# Side-chain swaps in a minibinder for RimM

The target is ribosome maturation factor RimM from Chromobacterium violaceum.

Target sequence: MRDEDLVVMGFVRGAFGIKGWVKIHADTEYADGLFDYPTWWLGKNGSWKPYAFENGAVQPKALAAKLEGVDDRDAAEALRGTQIAIPRSELPEAGDGEYYWADLIGLSVVNQQGETLGKVDSLLETGANDVLVVKGGDGQQRLIPFVDQYVLEVVPAEGRILVDWGLDY

Starting binder sequence: NEYAEIIDDFFDSIENPSEFEKEIIKALREPLEIGIEMGDEKVKKLIEEIKDYKNFSPEQRKEAYLLLFDLAEQYIPQYIRIRPQ

Folding the sequences together gives this model.
Amino acid sequence: MRDEDLVVMGFVRGAFGIKGWVKIHADTEYADGLFDYPTWWLGKNGSWKPYAFENGAVQPKALAAKLEGVDDRDAAEALRGTQIAIPRSELPEAGDGEYYWADLIGLSVVNQQGETLGKVDSLLETGANDVLVVKGGDGQQRLIPFVDQYVLEVVPAEGRILVDWGLDY
Amino acid sequence: NEYAEIIDDFFDSIENPSEFEKEIIKALREPLEIGIEMGDEKVKKLIEEIKDYKNFSPEQRKEAYLLLFDLAEQYIPQYIRIRPQ
Repeated sequence: MRDEDLVVMGFVRGAFGIKGWVKIHADTEYADGLFDYPTWWLGKNGSWKPYAFENGAVQPKALAAKLEGVDDRDAAEALRGTQIAIPRSELPEAGDGEYYWADLIGLSVVNQQGETLGKVDSLLETGANDVLVVKGGDGQQRLIPFVDQYVLEVVPAEGRILVDWGLDY
Repeated sequence: NEYAEIIDDFFDSIENPSEFEKEIIKALREPLEIGIEMGDEKVKKLIEEIKDYKNFSPEQRKEAYLLLFDLAEQYIPQYIRIRPQ
């Protein structure tokens, strides 16, 4: 599985008990949202290994999961710090005018004057708005609120986002 | 916890932050705390170094802030906040 085909949705926090369950952190909207996916890709730095998801539990102080072949505490603890990813193709389609953050990352950000401000490196959720973290080839970081006032057009087919934002802002 | 207080003290040392900058700083706290929970040695080491922030030059403060930002980004979700425009 190629790294760019996967969306990171959480990570392994360590072992849970002695029979191979892992504690996890999930970024999903609902605590058990990851439990809908039959194959979890675990890894770091683009090195991914598939695991079959067998069972999950919501515990008072942890989300826990049992993965096939991970059967004792040592095996589970060895997974601490690995990211949990799901193939992009398995995510539901976004609605009109909606975008997964994973689909915005890597897009080129261009202003109305045709100037390239950089590429989307990540997003941040603030109390008011999501914010594009745009990193340019010049080493500059630009923080652009993801709102209609500044984000004029998202053009995934061309790999770019059109913004009302100055090069020197 | 002790690391969270150090991060708070460092961020509070930023002079005259705009309301937007305050919102950005708030957004960085949870990813950094996740890194601490996960035992990320780079995050822990940087937090130990910023304890001395009062002795930093302006350039050192900027570098520390950007390093914290970069480390926090490793723990920012790539999943899915679908927002209507």

Every structure and binding effect described here is computed, not measured.

1. Problem: What happens when the binder takes the swaps Phe20Met and Ile34Thr? Solution: Computed binding goes far down, so the start remains the running best. Phe20 rests against target Val131, Leu143 and Pro145, and Ile34 against target Phe11 and His25. Flexible methionine and small, polar threonine may cover these patches poorly, but the mutant has no reliable bound model to check.

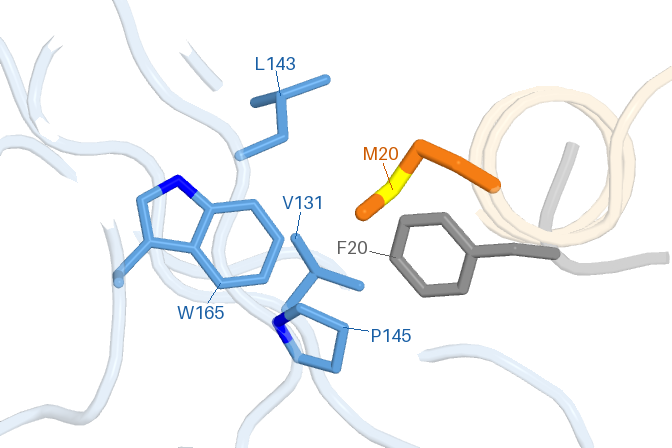
Phe20Met beside target Val131, Leu143, Pro145 and Trp165, with the old side chain gray, the new one orange and target residues blue. Dashes in these pictures mark polar contacts in a single prediction; only those that persist from model to model count as bonds in the text.

2. Problem: How does a mutant with Phe69Trp and Gln78Tyr fare? Solution: It ranks far lower and cannot be placed on RimM with confidence. Phe69 sits among target Leu124, Val133, Gln141 and Leu143, while Gln78 pairs its backbone with target Ala102 and touches target Ile105. Either larger replacement might crowd its site.

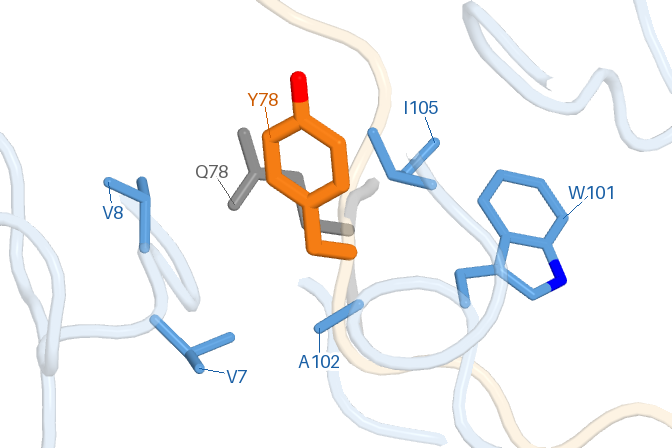
Gln78Tyr with target Val7, Val8, Trp101, Ala102 and Ile105.

3. Problem: What do Asp70Glu and Pro77Gly do? Solution: Computed binding holds about level, and neither swap is kept. Glu70 loses the salt bridge to target Lys135, and Gly77 only grazes target Asp27, where proline sits snugly. Neither original contact appears essential here.

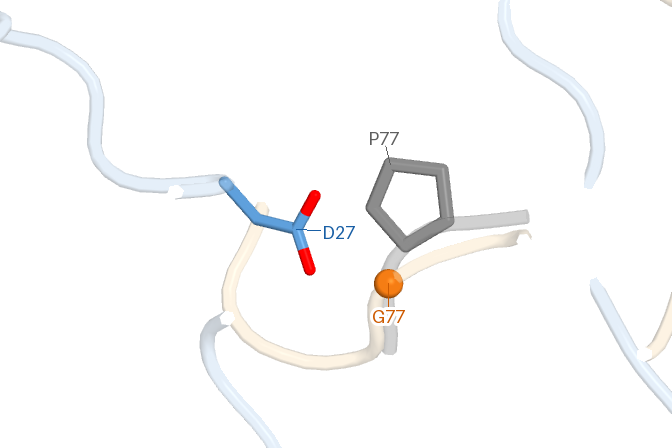
Pro77Gly next to target Asp27.

4. Problem: Where do Leu66Gln and Glu73Leu leave the binder? Solution: It ranks higher and becomes the running best. Gln66 hydrogen-bonds to target Gln141, which leucine hardly reaches. Glu73 bonds to target Ser122 and Lys135 but lies near the target's negative Asp121; Leu73 instead nestles against target Ser122, Leu124 and Val133. Less repulsion, more hydrophobic burial and the new hydrogen bond could all contribute.

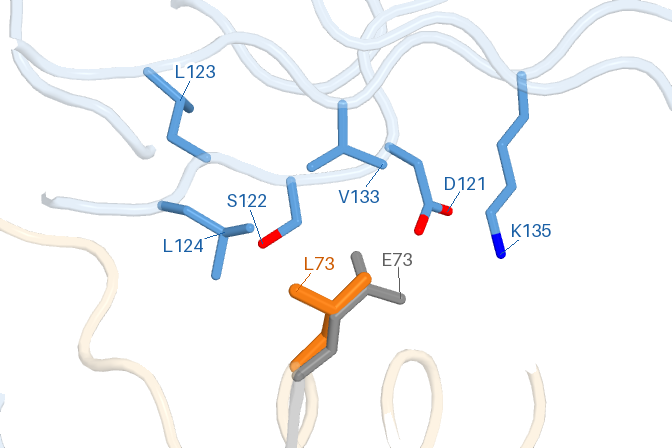
Glu73Leu among target Asp121, Ser122, Leu124, Val133 and Lys135.

5. Problem: What follows from Ile34Ala and Pro77Asp? Solution: Computed binding drops steeply, and the running best stands. Ile34 leans on target His25, and Pro77 on target Met9. Alanine offers less surface, and aspartate may bring charge to a greasy spot, though no trustworthy complex is available to confirm either idea.

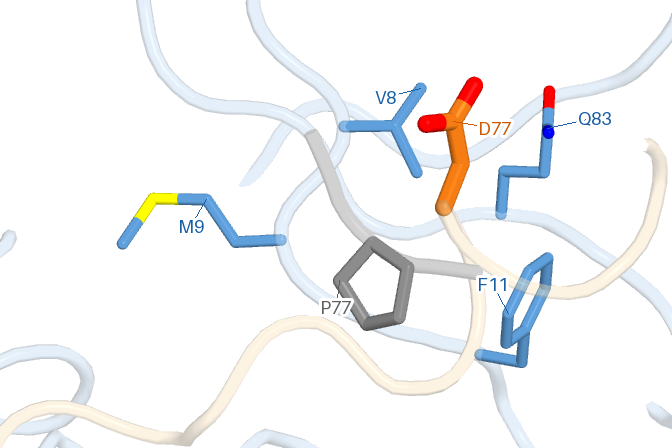
Pro77Asp, overlaid on the earlier design's pose, with target Val8, Met9, Phe11 and Gln83.

6. Problem: How do Glu37Arg and Asp70Glu compare with the running best? Solution: This mutant ranks lower and is set aside. Arg37 gives up glutamate's salt bridge to target Arg13 and its backbone hydrogen bond to target Arg80, plausibly because a positive charge suits these neighbors poorly. Glu70 still pairs with target Lys135 but approaches the like charge of target Asp121.

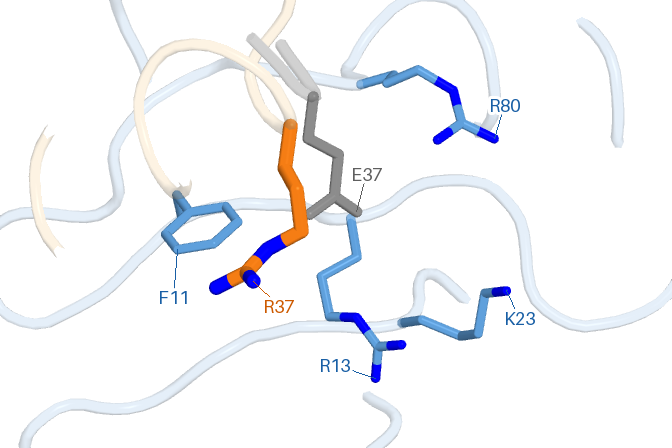
Glu37Arg with target Phe11, Arg13, Lys23 and Arg80.

7. Problem: What is the effect of Phe69Lys with Ile76Asp? Solution: Computed binding goes sharply down, and both swaps are dropped. Phe69 and Ile76 share target Leu124, with Ile76 also touching target Trp101. Burying charges on this hydrophobic surface is probably costly, although the mutant's placement is too uncertain to show it.

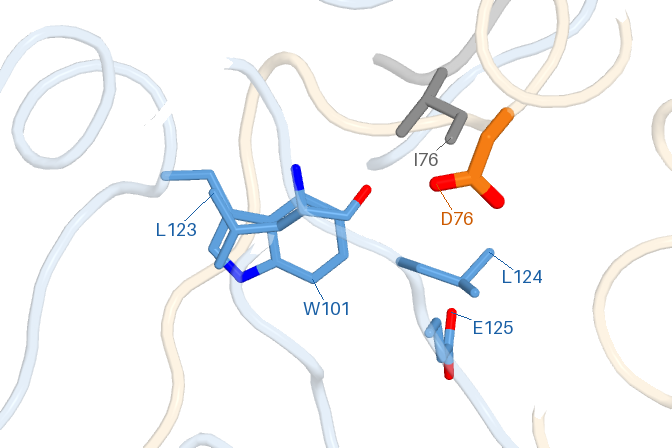
Ile76Asp near target Trp101, Leu123, Leu124 and Glu125.

8. Problem: What comes of Leu73Ile and Ile76Phe? Solution: The mutant ranks lower, leaving the running best in place. Ile73 loses leucine's contacts with target Leu124 and Val133 and merely brushes target Ser122. Phe76 keeps target Leu124 but loses target Trp101. Elsewhere, binder Glu23 stops bonding to the backbone of target Gly127. Shape seems to matter here as well as hydrophobicity.

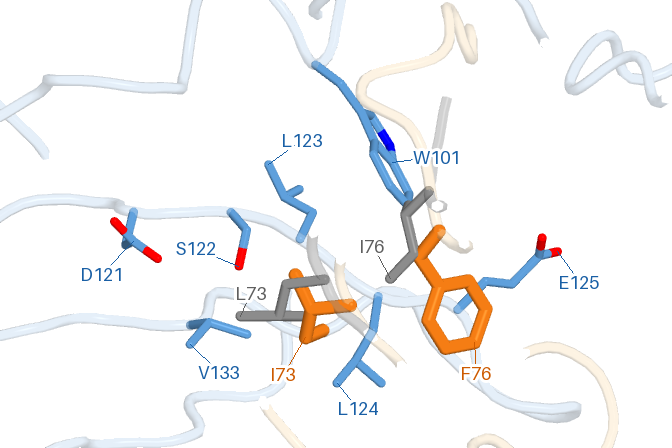
Leu73Ile and Ile76Phe with target Trp101, Ser122, Leu124 and Val133.

9. Problem: How does the binder respond to Leu28Ile and Glu30Thr? Solution: Its rank is essentially unchanged, and the swaps are not retained. Ile28 meets target Leu124 just as leucine does. Glu30 only skims target His25, so threonine probably has little to lose.

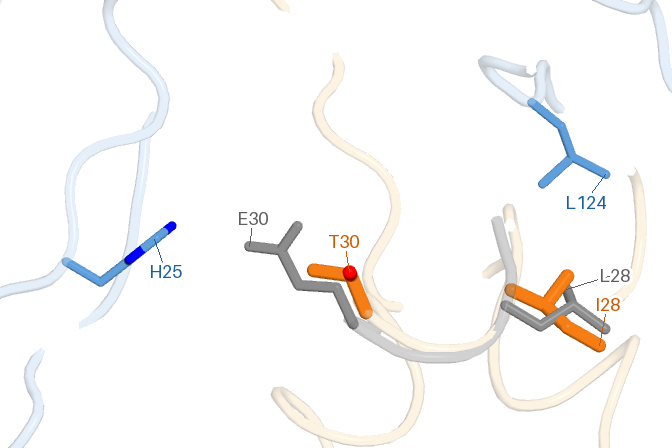
Leu28Ile and Glu30Thr with target His25 and Leu124.

10. Problem: Where does a mutant with Asp70Gln and Arg81Leu land? Solution: It ranks much lower and is discarded. Gln70 trades the salt bridge for hydrogen bonds to target Lys135 and Gln141, while binder Gln66 loses its own bond to that glutamine. Leu81 keeps arginine's contacts with target Glu98 and Tyr100 and adds target Ala94 and Tyr99. Removing a positive charge beside an acidic loop may hurt, but the contacts do not clearly explain so large a fall.

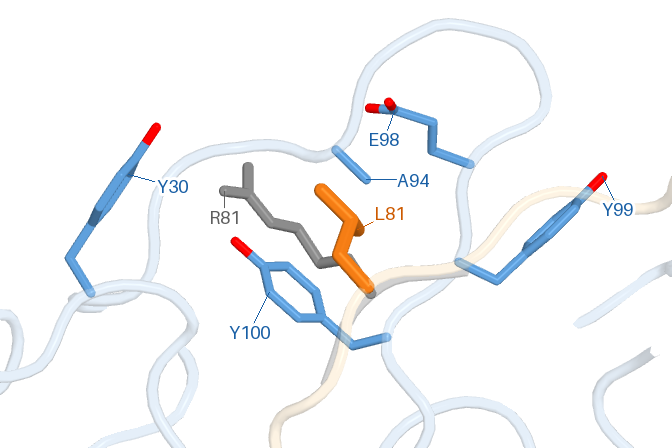
Arg81Leu among target Tyr30, Ala94, Glu98, Tyr99 and Tyr100.

11. Problem: What do Tyr79Asp and Ile80Arg do together? Solution: Computed binding goes up, making this the running best. Binder Arg80 preserves isoleucine's packing and backbone bond with target Trp101, and adds salt bridges to target Asp27 and Glu125. Asp79 still touches target Met9 but puts its negative charge near target Asp27. The new salt bridges may outweigh that repulsion.

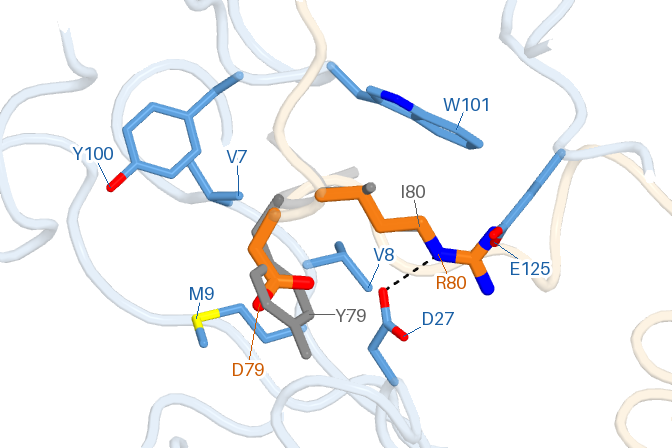
Tyr79Asp and Ile80Arg with target Met9, Asp27, Trp101 and Glu125.

12. Problem: What happens with Met38Arg and Gln85Arg? Solution: Computed binding falls a long way, so neither carries forward. Met38 lies against target Phe11 and Gly81; arginine keeps the former but trades the latter for target Gln83. Arg85 loses glutamine's backbone hydrogen bond to target Asp148. A disturbed hydrophobic patch, a loosened tail or both could be responsible.

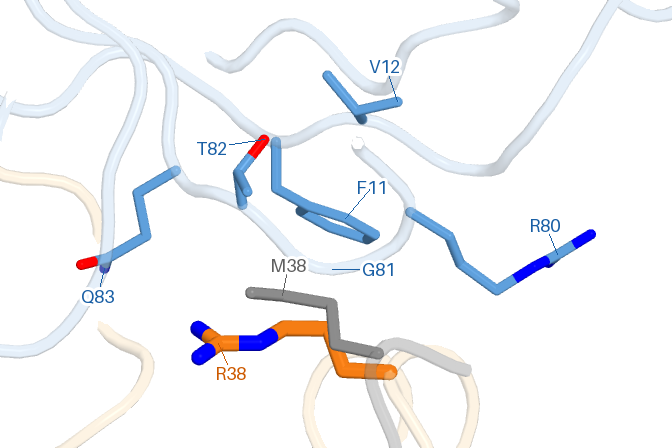
Met38Arg beside target Phe11, Arg80, Gly81 and Gln83.

13. Problem: How do Pro77Lys and Ile82Tyr fare? Solution: The pair ranks lower and is left behind. Lys77 contacts target Asp27 in place of target Met9 and Phe11. Tyr82 retains the backbone bond to target Tyr99 and contact with target Phe146, but loses target Trp101 and Asp130. Its ring may be too bulky for that niche.

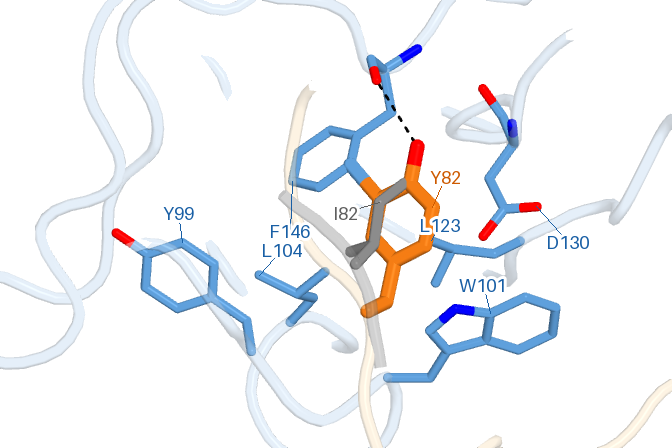
Ile82Tyr with target Tyr99, Trp101, Asp130 and Phe146.

14. Problem: What results from Gln66Phe and Gln78Lys? Solution: Computed binding goes down heavily, and the running best stays. Phe66 cannot supply glutamine's hydrogen bond to target Gln141. Lys78 keeps the backbone bonds to target Val8 and Ala102 but no longer packs against that valine. Either loss may matter, though both look modest for such a drop.

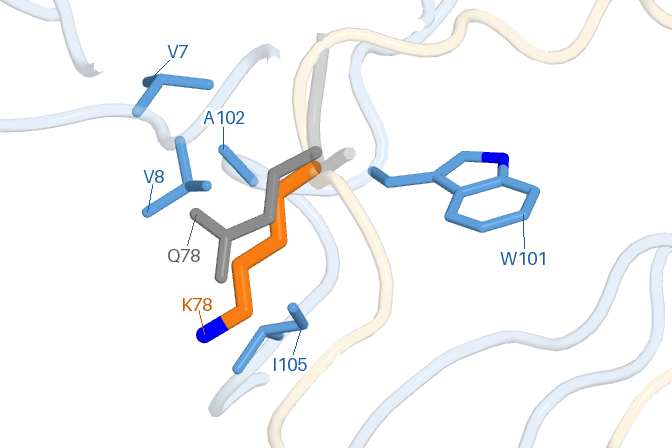
Gln78Lys near target Val8, Trp101, Ala102 and Ile105.

15. Problem: Where do Asp79Tyr and Ile82Ser take the binder? Solution: It ranks higher and takes over as the running best. Restoring Tyr79 removes the like charge near target Asp27 and extends packing from target Met9 to target Thr28, Leu91 and Tyr100. Ser82 keeps the backbone bond to target Tyr99 and hydrogen-bonds to target Trp101 and Asp130, which isoleucine only presses against. A small hydroxyl group plausibly suits these partners, but either swap could drive the gain.

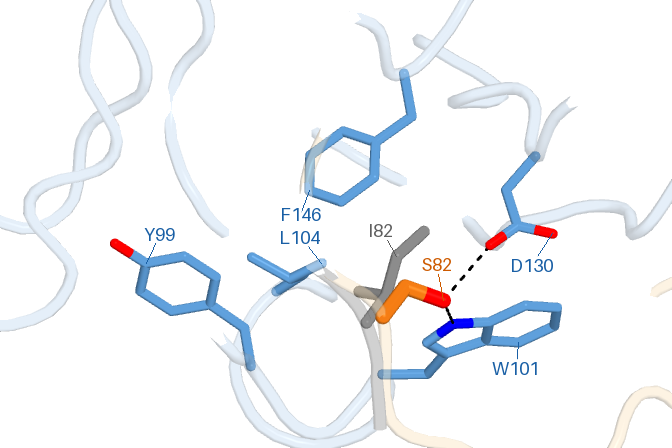
Ile82Ser with target Tyr99, Trp101, Leu104, Asp130 and Phe146.

16. Problem: What is the effect of Ile34Val and Asp70Asn? Solution: Computed binding stays about the same, and the running best is unchanged. Val34 still reaches target Phe11, and Asn70 replaces the salt bridge to target Lys135 with a hydrogen bond. Both seem adequate substitutes.

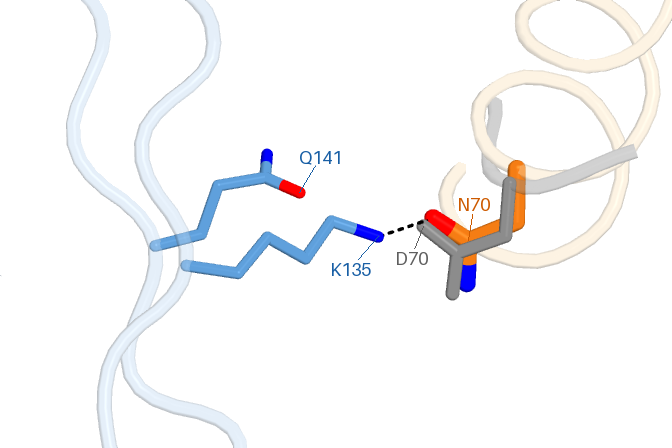
Asp70Asn beside target Lys135 and Gln141.

The overall best is mutant 15, which ranks far higher than the start and has a confidently predicted interface. It carries Leu66Gln, Glu73Leu, Ile80Arg and Ile82Ser, with position 79 back to its original tyrosine.

Final binder sequence: NEYAEIIDDFFDSIENPSEFEKEIIKALREPLEIGIEMGDEKVKKLIEEIKDYKNFSPEQRKEAYQLLFDLALQYIPQYRRSRPQ

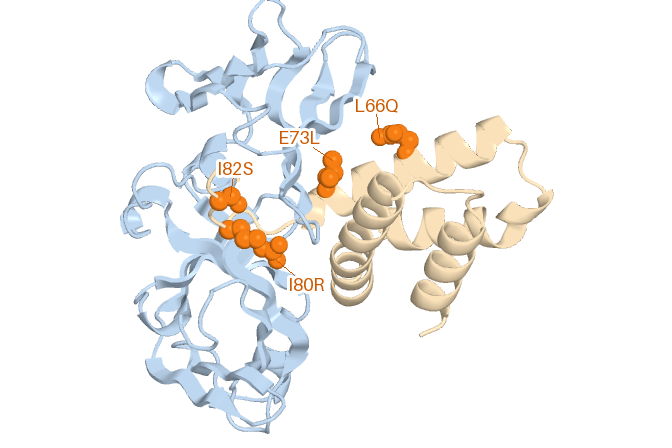
The whole final complex, with RimM pale blue, the binder pale orange and side chains that differ from the start as orange spheres.

What does RimM want from a binder? The predictions favor well-fitted hydrophobic side chains around target Leu124 and Leu143, supplied by binder Phe20, Ile24, Leu28, Phe69, Leu73 and Ile76. Binder Ile34 and Met38 cover target Phe11. At the edges, the favored residues are polar: binder Glu37 faces target Arg13, binder Gln66 bonds to target Gln141, and binder position 70 accepts aspartate or asparagine.

Along the binder's tail, the predictions favor backbone hydrogen bonds from positions 78, 80, 82 and 85, together with an aromatic ring at 79, arginines at 80 and 81 near target acids, and a small polar residue at 82.

Because the swaps come in pairs, the cautions are tentative. Lower-ranking mutants suggest avoiding charge at binder positions 38, 69, 76 and 77, a positive residue at 37, larger aromatic side chains at 66, 69, 76, 78 and 82, and isoleucine in place of leucine at 73.